The target is a pyrimidine/purine nucleoside phosphorylase from Synergistales, or possibly one domain of it. The binding site lies mainly on its strands, with a few loop residues adjoining, and mixes charged, polar and hydrophobic side chains.

Target sequence: MSRTIYTAEGERKTLGVMFPGDYEFGTGDREVMEMVAGRTEVLLPGSDAWQTFGPGDTFGIPADSSFKLRVSELMEYVCSYYRD

The binder is an antibody Fv made of heavy-chain (HC) and light-chain (LC) variable domains.

Starting design: VH: QVQLVQSGAEVKKPGSSVKVSCKASGYTFTDYGIHWVRQAPGQGLEWMGWIYPGNGNTQYNEKFKGRVTITADKSTSTAYMELSSLRSEDTAVYYCARAKMGAFYWGQGTTVTVSS VL: DIQMTQSPSSLSASVGDRVTITCKASQNIDNFLAWYQQKPGKAPKSLISSASKLQSGVPSRFSGSGSGTDFTLTISSLQPEDFATYFCQQYYSFTYTFGQGTKVEIK

Folding the sequences together gives this model.
């Protein structure tokens, strides 16, 4: 569940909640995920191992790529999109 | 209820191309990846690639890179897999599958026979 | 790519038998492993995800265990409808791979 917003500066962001479970996503623009709450493991492009993230952590995903998540505690997040 | 309905069986000559369709219903098409998997007669399952229909991003098994193209049409909730430069060893049943929470939900399969 | 090796390749068993199928990954995949059942002429059906999580509508006689590199599918009391080929699949990496399959034949 998510909602897209634009800041006063015109920056695109997605605010959302993910329930516990396994997810896979493709990316168009480059993304930066900021964890607000919860706990997740993430497989990022270029990594051969899953990494754990929690509140206050951030991680980036390249444009035209993908990433995978295993959410263990309900995740609240802000995702920012960048055209480079 | 989730359904993935694939196009019908095809008989093709070596060197030609085949395009298999996979029409999805019963869920939000753009939320989940569509994977393509093939199975040659009497053989195991071989992953070919996937698309995330939300943005059209694709990834391919390197074995098929250059011959396979996976696309999606959001307006019809349909994914496509096109395999070019067909050889007799491409004779197989081709499946589409939606991935959700680590589990595949499979279409009925499309038999592609490549013979001279 | 992560290689998935199943054993045995085939087995024969009687109704009521306990059947065990193993799957070995060429590297650690934590518990990112699924099991599928495929009957002749049919698409595969999901049985288990996360190594041990039984999918909806799957009989409780099916169970999965393991983590890391060694995984097991168990059928506690084989039924006539369990005649099928069983596949494991890893979804740890971005490249998805399947075991070669185990054919279960009813005596």
């Amino acid at each position: 569940m998510s909602r897209t917003i634009y800041t006063a500066e015109g920056e695109r962001k997605t605010l959302g909640v993910m329930f516990p479970g396994d997810y896979e996503f493709g990316t168009g623009d480059r993304e930066v995920m900021e964890m607000v709450a919860g706990r997740t493991e993430v497989l990022l492009p270029g990594s051969d191992a899953w990494q754990t993230f929690g509140p206050g952590d951030t991680f980036g995903i390249p444009a035209d790529s993908s990433f995978k998540l295993r959410v263990s505690e309900l995740m609240e997040y802000v995702c920012s999109y960048y055209r480079d | 209820q989730v359904q993935l309905v694939q196009s019908g069986a095809e008989v093709k000559k070596p060197g030609s191309s085949v395009k298999v369709s996979c029409k999805a219903s019963g869920y939000t098409f753009t939320d989940y990846g569509i994977h393509w998997v093939r199975q040659a007669p009497g053989q195991g399952l071989e992953w070919m690639g996937w698309i995330y229909p939300g943005n059209g991003n694709t990834q391919y098994n390197e074995k098929f890179k250059g011959r396979v193209t996976i696309t999606a049409d959001k307006s019809t909730s349909t994914a496509y897999m096109e395999l070019s430069s067909l050889r007799s060893e491409d004779t197989a049943v081709y499946y589409c599958a939606r991935a959700k929470m680590g589990a595949f939900y499979w279409g009925q399969g499309t038999t592609v026979t490549v013979s001279s | 790519d992560i290689q998935m090796t199943q054993s045995p390749s085939s087995l024969s068993a009687s109704v009521g038998d306990r059947v065990t199928i193993t799957c070995k990954a060429s590297q650690n995949i934590d518990n990112f492993l699924a099991w599928y059942q495929q009957k002749p002429g049919k698409a595969p059906k999901s049985l288990i995800s996360s190594a041990s999580k039984l999918q909806s509508g799957v009989p409780s006689r099916f169970s999965g265990s393991g983590s890391g590199t060694d995984f097991t599918l168990t059928i506690s009391s084989l039924q006539p409808e369990d005649f099928a080929t069983y596949f494991c699949q890893q979804y740890y990496s971005f490249t998805y791979t399947f075991g070669q399959g185990t054919k279960v034949e009813i005596k």

All structures and binding outcomes here are computed from modeled complexes, and none is measured. Numbering is sequential along each chain. Binder residues are marked HC or LC, and unmarked residues belong to the target.

At the start, the HC loops meet Gly21 through Gly26 and Asp64 through Ser66. The LC loops reach Leu43 through Pro45, Trp50, Lys68 and Arg70, and both chains hydrogen-bond to Glu24. Each mutant is compared with the working design, the best one up to that point.

For HC Asn55Asp + HC Asn57Ser + LC Tyr91Ile, the model expects binding to fall sharply. The original asparagines hydrogen-bond to the backbone of Gly26 and Asp64, and LC Tyr91 bonds to Asp22. Isoleucine cannot make that side-chain bond, and aspartate adds negative charge near an acidic surface. The mutant has no reliable pose, so these explanations remain tentative.

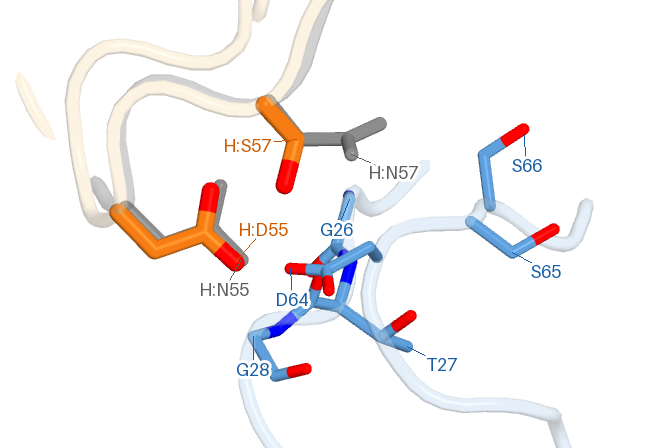
HC Asn57Ser and HC Asn55Asp are overlaid on the earlier pose near Gly26 and Asp64, with old side chains gray, new ones orange and target residues blue. Throughout, dashed lines are the polar contacts of just the one model drawn; some don't hold up in repeat predictions, and the text doesn't count them.

Carrying HC Trp50Val + HC Asn55Pro + LC Tyr96Gln, the binder is predicted to interact much more strongly than the starting design. HC Trp50 packs against Glu24 and LC Tyr96 bonds to Glu24 and Lys68, whereas their smaller replacements only graze these residues. HC Pro55 gives up the bond to Gly26 but rests on Gly26 and Thr27. Nearby, HC Tyr52 gains a bond to Glu24 and packing on Glu24 and Ser66, while HC Asn57 loses its bond to the Asp64 backbone. Less bulk around Glu24 and a stiffer loop may let the HC settle more closely. All three changes enter the working design.

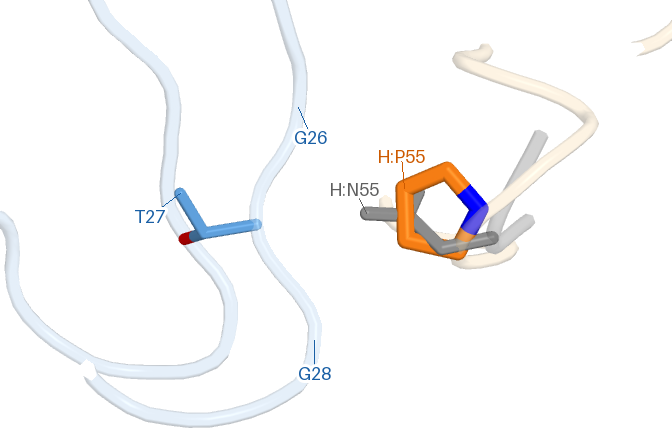
HC Asn55Pro is shown beside Gly26, Thr27 and Gly28.

The predicted call on HC Tyr52His + HC Asn57Leu + HC Ala99Lys is much worse. HC His52 loses the tyrosine's bond to Glu24 and its packing on Ser66. HC Leu57 still packs, but lacks the bonds that asparagine now makes to the Thr27 and Ser65 backbone. HC Lys99 forms a salt bridge with Glu24, which alanine hardly reaches, yet it also approaches Lys68. Repulsion there may offset the new attraction.

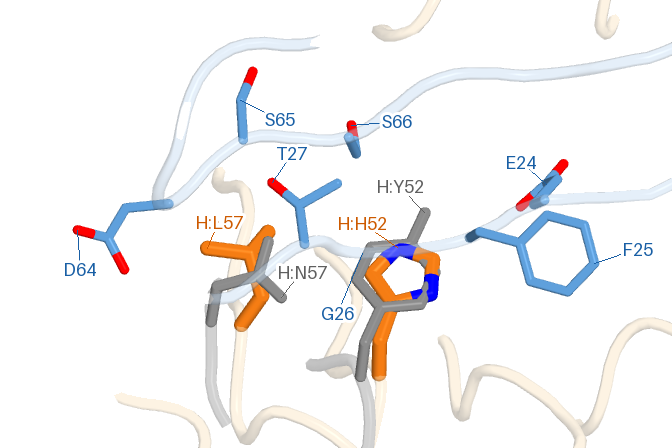
HC Asn57Leu and HC Tyr52His are shown with Glu24 through Thr27 and Asp64 through Ser66.

With HC His35Arg + LC Phe32Val, the model expects a large drop in binding. HC His35 bonds to Glu24, and LC Phe32 lies against Trp50 and Arg70. Arginine complements glutamate in charge but may be too long here, while valine offers far less surface than a ring. No dependable pose emerges to test either idea.

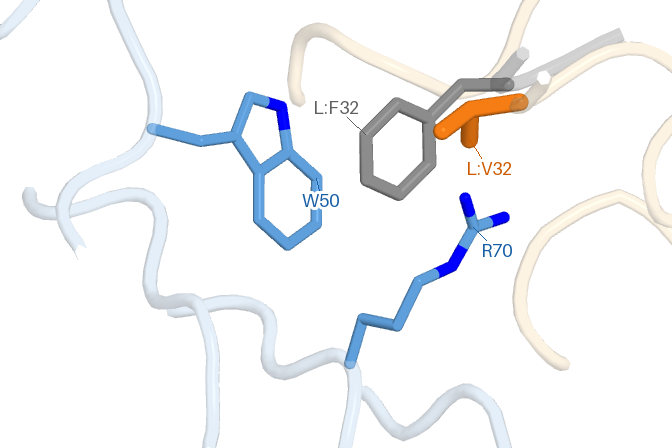
LC Phe32Val is overlaid on the earlier pose beside Trp50 and Arg70.

Carrying HC Tyr52Phe + HC Asn57Ser, the binder forms a stronger predicted interaction than the working design. HC Phe52 keeps the ring's packing on Glu24, Phe25, Gly26 and Ser66 without the bond to Glu24, suggesting that the hydroxyl is dispensable. HC Ser57 retains the backbone bonds to Thr27 and Ser65 and the contact with Asp64, but leaves Gly26. LC Phe94 also loses a contact with Ser66. The contacts do not explain the gain, although a shorter side chain may make the same bonds with less strain. Both changes are carried forward, including the serine seen earlier in an unfavorable combination.

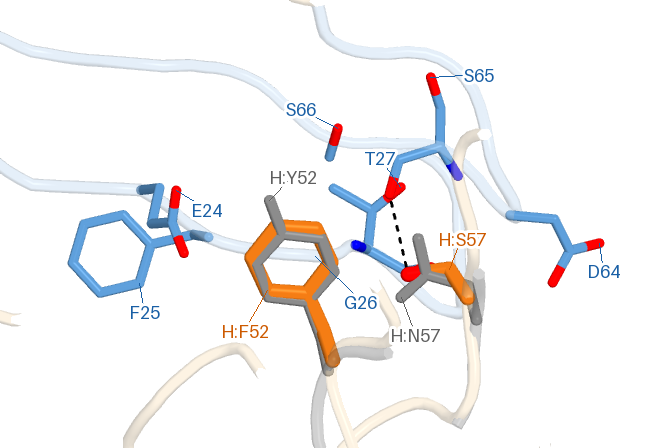
HC Tyr52Phe and HC Asn57Ser are shown with Glu24 through Thr27 and Asp64 through Ser66.

For LC Tyr91Trp + LC Tyr92Gly + LC Phe94Tyr, the prediction is much worse binding. LC Trp91 packs on Asp22, Tyr23 and Lys68 but loses the bond to Asp22. LC Gly92 keeps its backbone bond to Trp50, with no ring left to pack there. LC Tyr94 gains bonds to the Leu43 and Ser66 backbone and loses contact with Lys68. The new contacts apparently fail to repay the losses.

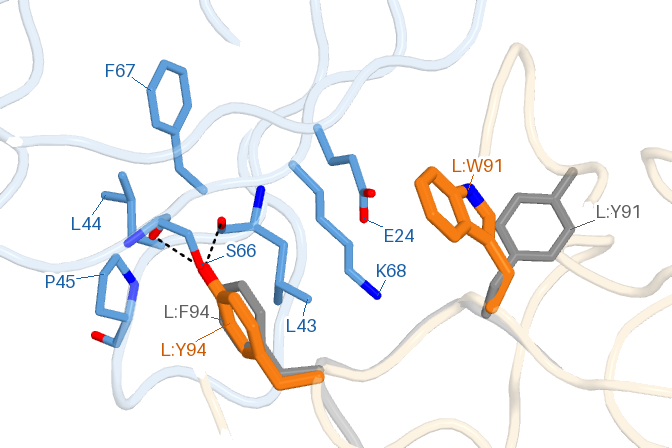
LC Phe94Tyr and LC Tyr91Trp are shown with Glu24, Leu43 through Pro45 and Ser66 through Lys68.

The model expects LC Asn31Trp + LC Ser50Gly + LC Ser93Glu to reduce binding greatly. LC Trp31 packs on Arg70 where asparagine makes a hydrogen bond, and LC Gly50 loses the serine's marginal contact with Asp22 and Arg70. LC Glu93 preserves the backbone bond to Lys68 but adds a charge without gaining a salt bridge. The lost bond to Arg70 is one plausible cost.

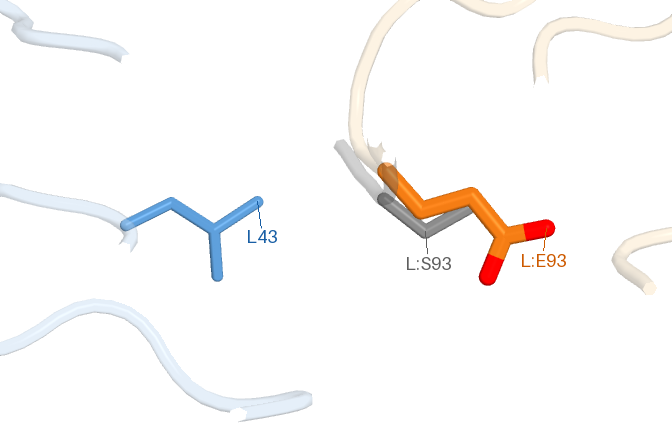
LC Ser93Glu is shown near Leu43.

Carrying HC Phe52Tyr + LC Phe94Glu, the binder has a far weaker predicted interaction than the working design. HC Tyr52 restores the bond to Glu24 with the same packing. LC Phe94 covers Leu43, Leu44, Pro45, Phe67 and Lys68, whereas glutamate retains only Pro45 and adds a bond to the Gly46 backbone. Since an earlier working design accommodates HC Tyr52, the charge at this largely hydrophobic patch is the likelier main cause.

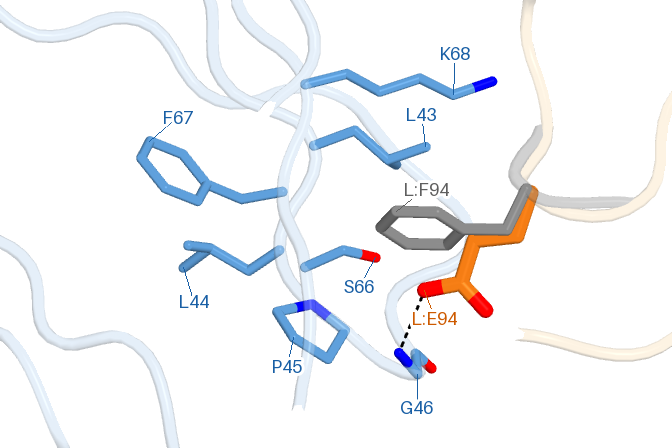
LC Phe94Glu is shown with Leu43 through Gly46 and Ser66 through Lys68.

LC Ser50Asp + LC Tyr92Thr + LC Phe94Thr is predicted to be much worse. The threonines replace the rings that cover Trp50 and the Leu43 patch, probably leaving both poorly filled. LC Asp50 could be attracted by Arg70 or repelled by Asp22, but the pose is too uncertain to say.

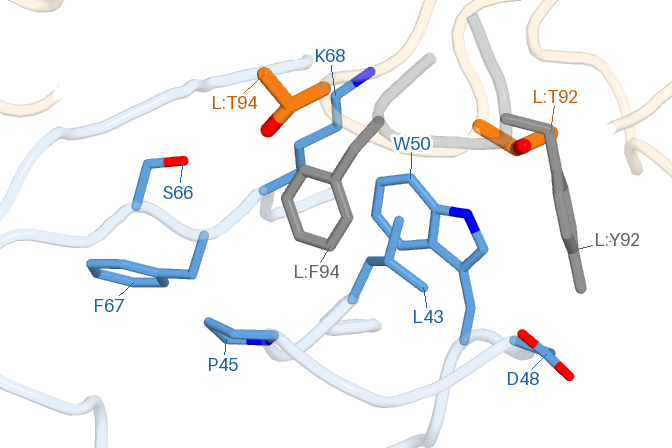
LC Phe94Thr and LC Tyr92Thr are overlaid on the earlier pose near Leu43, Pro45, Trp50 and Phe67.

For HC Phe52Ile + LC Tyr92Asp, the model expects binding to fall steeply. Branched isoleucine may fit poorly where the flat ring lies over Phe25 and Gly26, and aspartate is an unlikely substitute for aromatic packing on Trp50. The model cannot place this mutant with confidence.

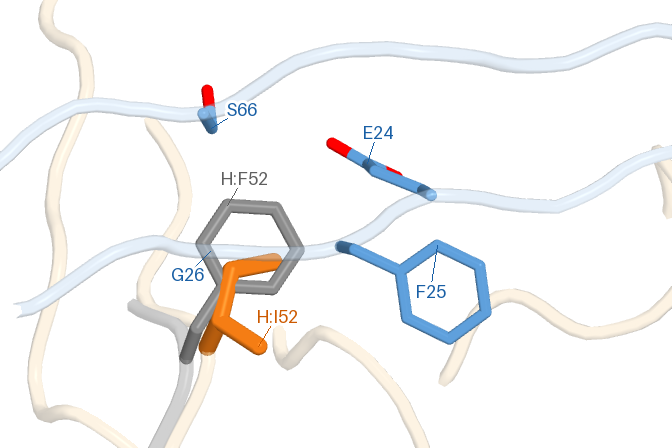
HC Phe52Ile is shown with Glu24, Phe25, Gly26 and Ser66.

Carrying HC Phe52Asp + LC Phe32Trp, the binder is expected to interact far more weakly than the working design. Aspartate removes the HC ring and would put negative charge beside Glu24. Tryptophan keeps the LC position aromatic, though it may crowd Trp50 and Arg70. Without a settled pose, both readings are conjecture.

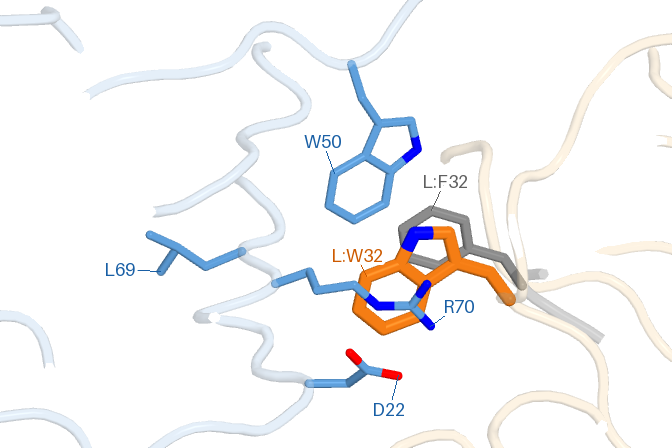
LC Phe32Trp is overlaid on the earlier pose among Asp22, Trp50, Leu69 and Arg70.

The predicted call on HC Ser57Asn + LC Phe32Leu + LC Gln96Tyr is much worse. HC Asn57 keeps the backbone bonds and regains Gly26, LC Leu32 still meets Trp50 and Arg70, and LC Tyr96 again bonds to Glu24 and Lys68. LC Asp30 also gains a salt bridge with Arg70, and LC Phe94 touches Ser66. These richer contacts do not account for the decline. Renewed crowding or the loss of a flat ring against Arg70 may contribute.

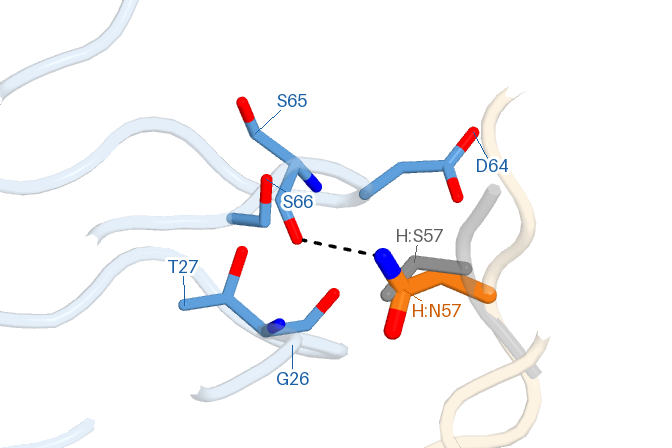
HC Ser57Asn is shown with Gly26, Thr27 and Asp64 through Ser66.

With HC Pro55Ser + HC Gln59Lys, the model expects binding to fall. HC Ser55 touches Thr27 but no longer Gly26, and HC Lys59 only brushes Ser66, to which glutamine hydrogen-bonds. Unchanged HC Ser57 loses its bond to the Thr27 backbone, suggesting that proline helps hold this loop in position.

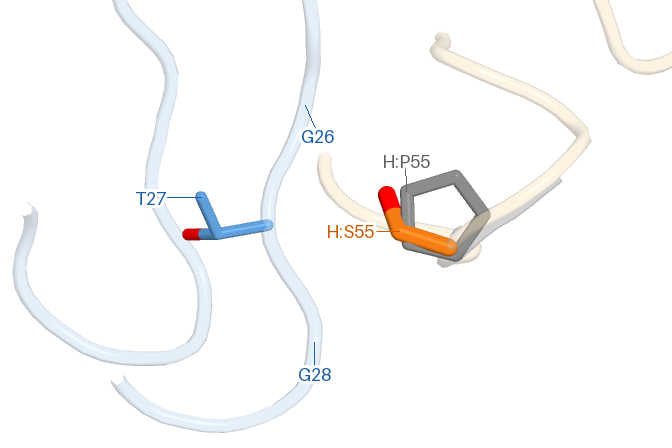
HC Pro55Ser is shown beside Gly26, Thr27 and Gly28.

Carrying LC Asp30Gly + LC Phe94Leu, the binder forms a much weaker predicted interaction than the working design. Glycine removes a like charge near Glu41 and makes no lasting contact of its own. LC Leu94 keeps Leu43 and Lys68 but loses Leu44, Pro45 and Phe67, and HC Gln59 loses its bond to Ser66. Hydrophobicity alone seems insufficient to fill this patch.

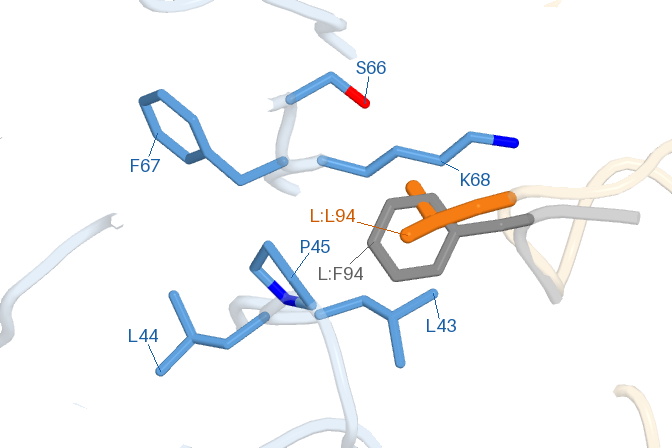
LC Phe94Leu is shown with Leu43 through Pro45 and Ser66 through Lys68.

For HC Phe52Ile + HC Ala99Val, the prediction is much worse binding. The ring over Glu24 through Gly26 is again removed, and valine may add unwelcome bulk where alanine just reaches Glu24. Neither mutant containing HC Ile52 yields a reliable pose, which casts suspicion on that change without isolating it.

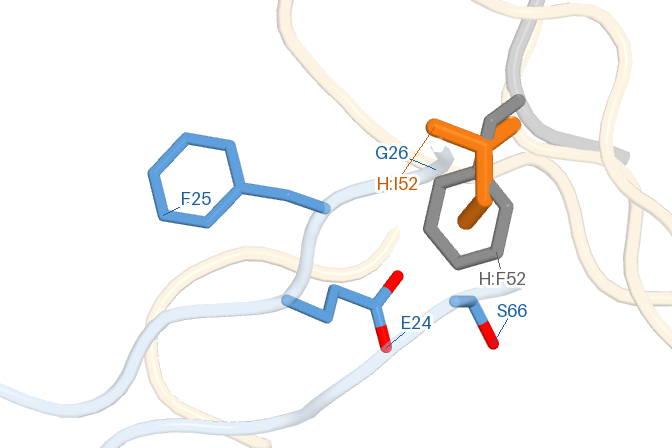
HC Phe52Ile is overlaid on the earlier pose with Glu24, Phe25, Gly26 and Ser66.

The model expects HC Pro55Asn + LC Ser93Thr to lower binding. LC Thr93 keeps the backbone bond to Lys68. HC Asn55 bonds to the Gly26 backbone and extends its packing to Gly28, but HC Ser57 loses both its bond to Thr27 and its contact with Asp64. As with serine at HC 55, replacing proline appears to unsettle the neighboring residue.

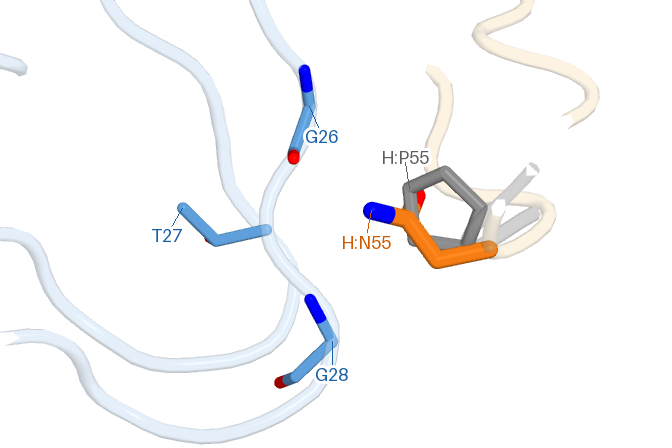
HC Pro55Asn is shown beside Gly26, Thr27 and Gly28.

The best design overall carries HC Trp50Val + HC Tyr52Phe + HC Asn55Pro + HC Asn57Ser + LC Tyr96Gln. It is predicted to bind much more strongly than the starting design, with a confidently modeled interface.

Final design: VH: QVQLVQSGAEVKKPGSSVKVSCKASGYTFTDYGIHWVRQAPGQGLEWMGVIFPGPGSTQYNEKFKGRVTITADKSTSTAYMELSSLRSEDTAVYYCARAKMGAFYWGQGTTVTVSS VL: DIQMTQSPSSLSASVGDRVTITCKASQNIDNFLAWYQQKPGKAPKSLISSASKLQSGVPSRFSGSGSGTDFTLTISSLQPEDFATYFCQQYYSFTQTFGQGTKVEIK

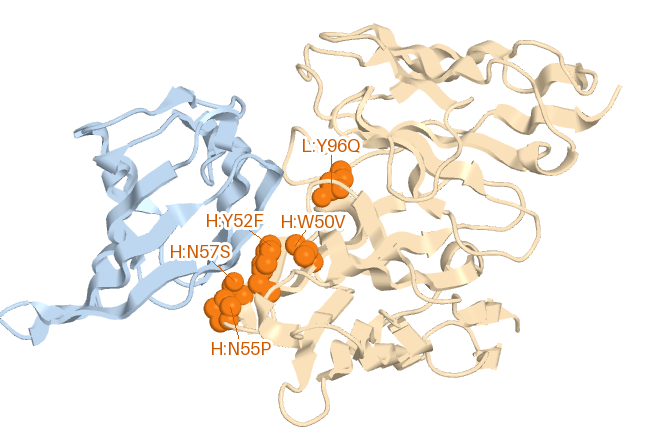
The whole final complex is shown with the target pale blue, the binder pale orange and side chains that differ from the start as orange spheres.

Because every mutant combines changes, the preferences at individual positions are inferences. The predictions favor aromatic rings at the main packing sites: HC Phe52 over Glu24 through Gly26, LC Phe94 on the patch around Leu43, Pro45 and Phe67, and LC Phe32 and LC Tyr92 against Trp50. In the HC loop beside Thr27, they favor rigid Pro55 with small, polar Ser57 bonding to the target backbone. Around Glu24 and Lys68, they favor modest bulk, as in HC Val50, HC Ala99 and LC Gln96.

The favored design also keeps hydrogen bonds from HC His35 to Glu24, HC Gln59 to Ser66, LC Asn31 to Arg70 and LC Tyr91 to Asp22, along with backbone bonds from LC 91 through 93 to Lys68 and Trp50. HC Met101 packs on Gly21 through Tyr23, although no alternative is tested there. The predictions argue against replacing the packing rings with small, aliphatic or acidic side chains, placing long basic residues beside Glu24, and adding hydrogen bonds at the expense of close fit.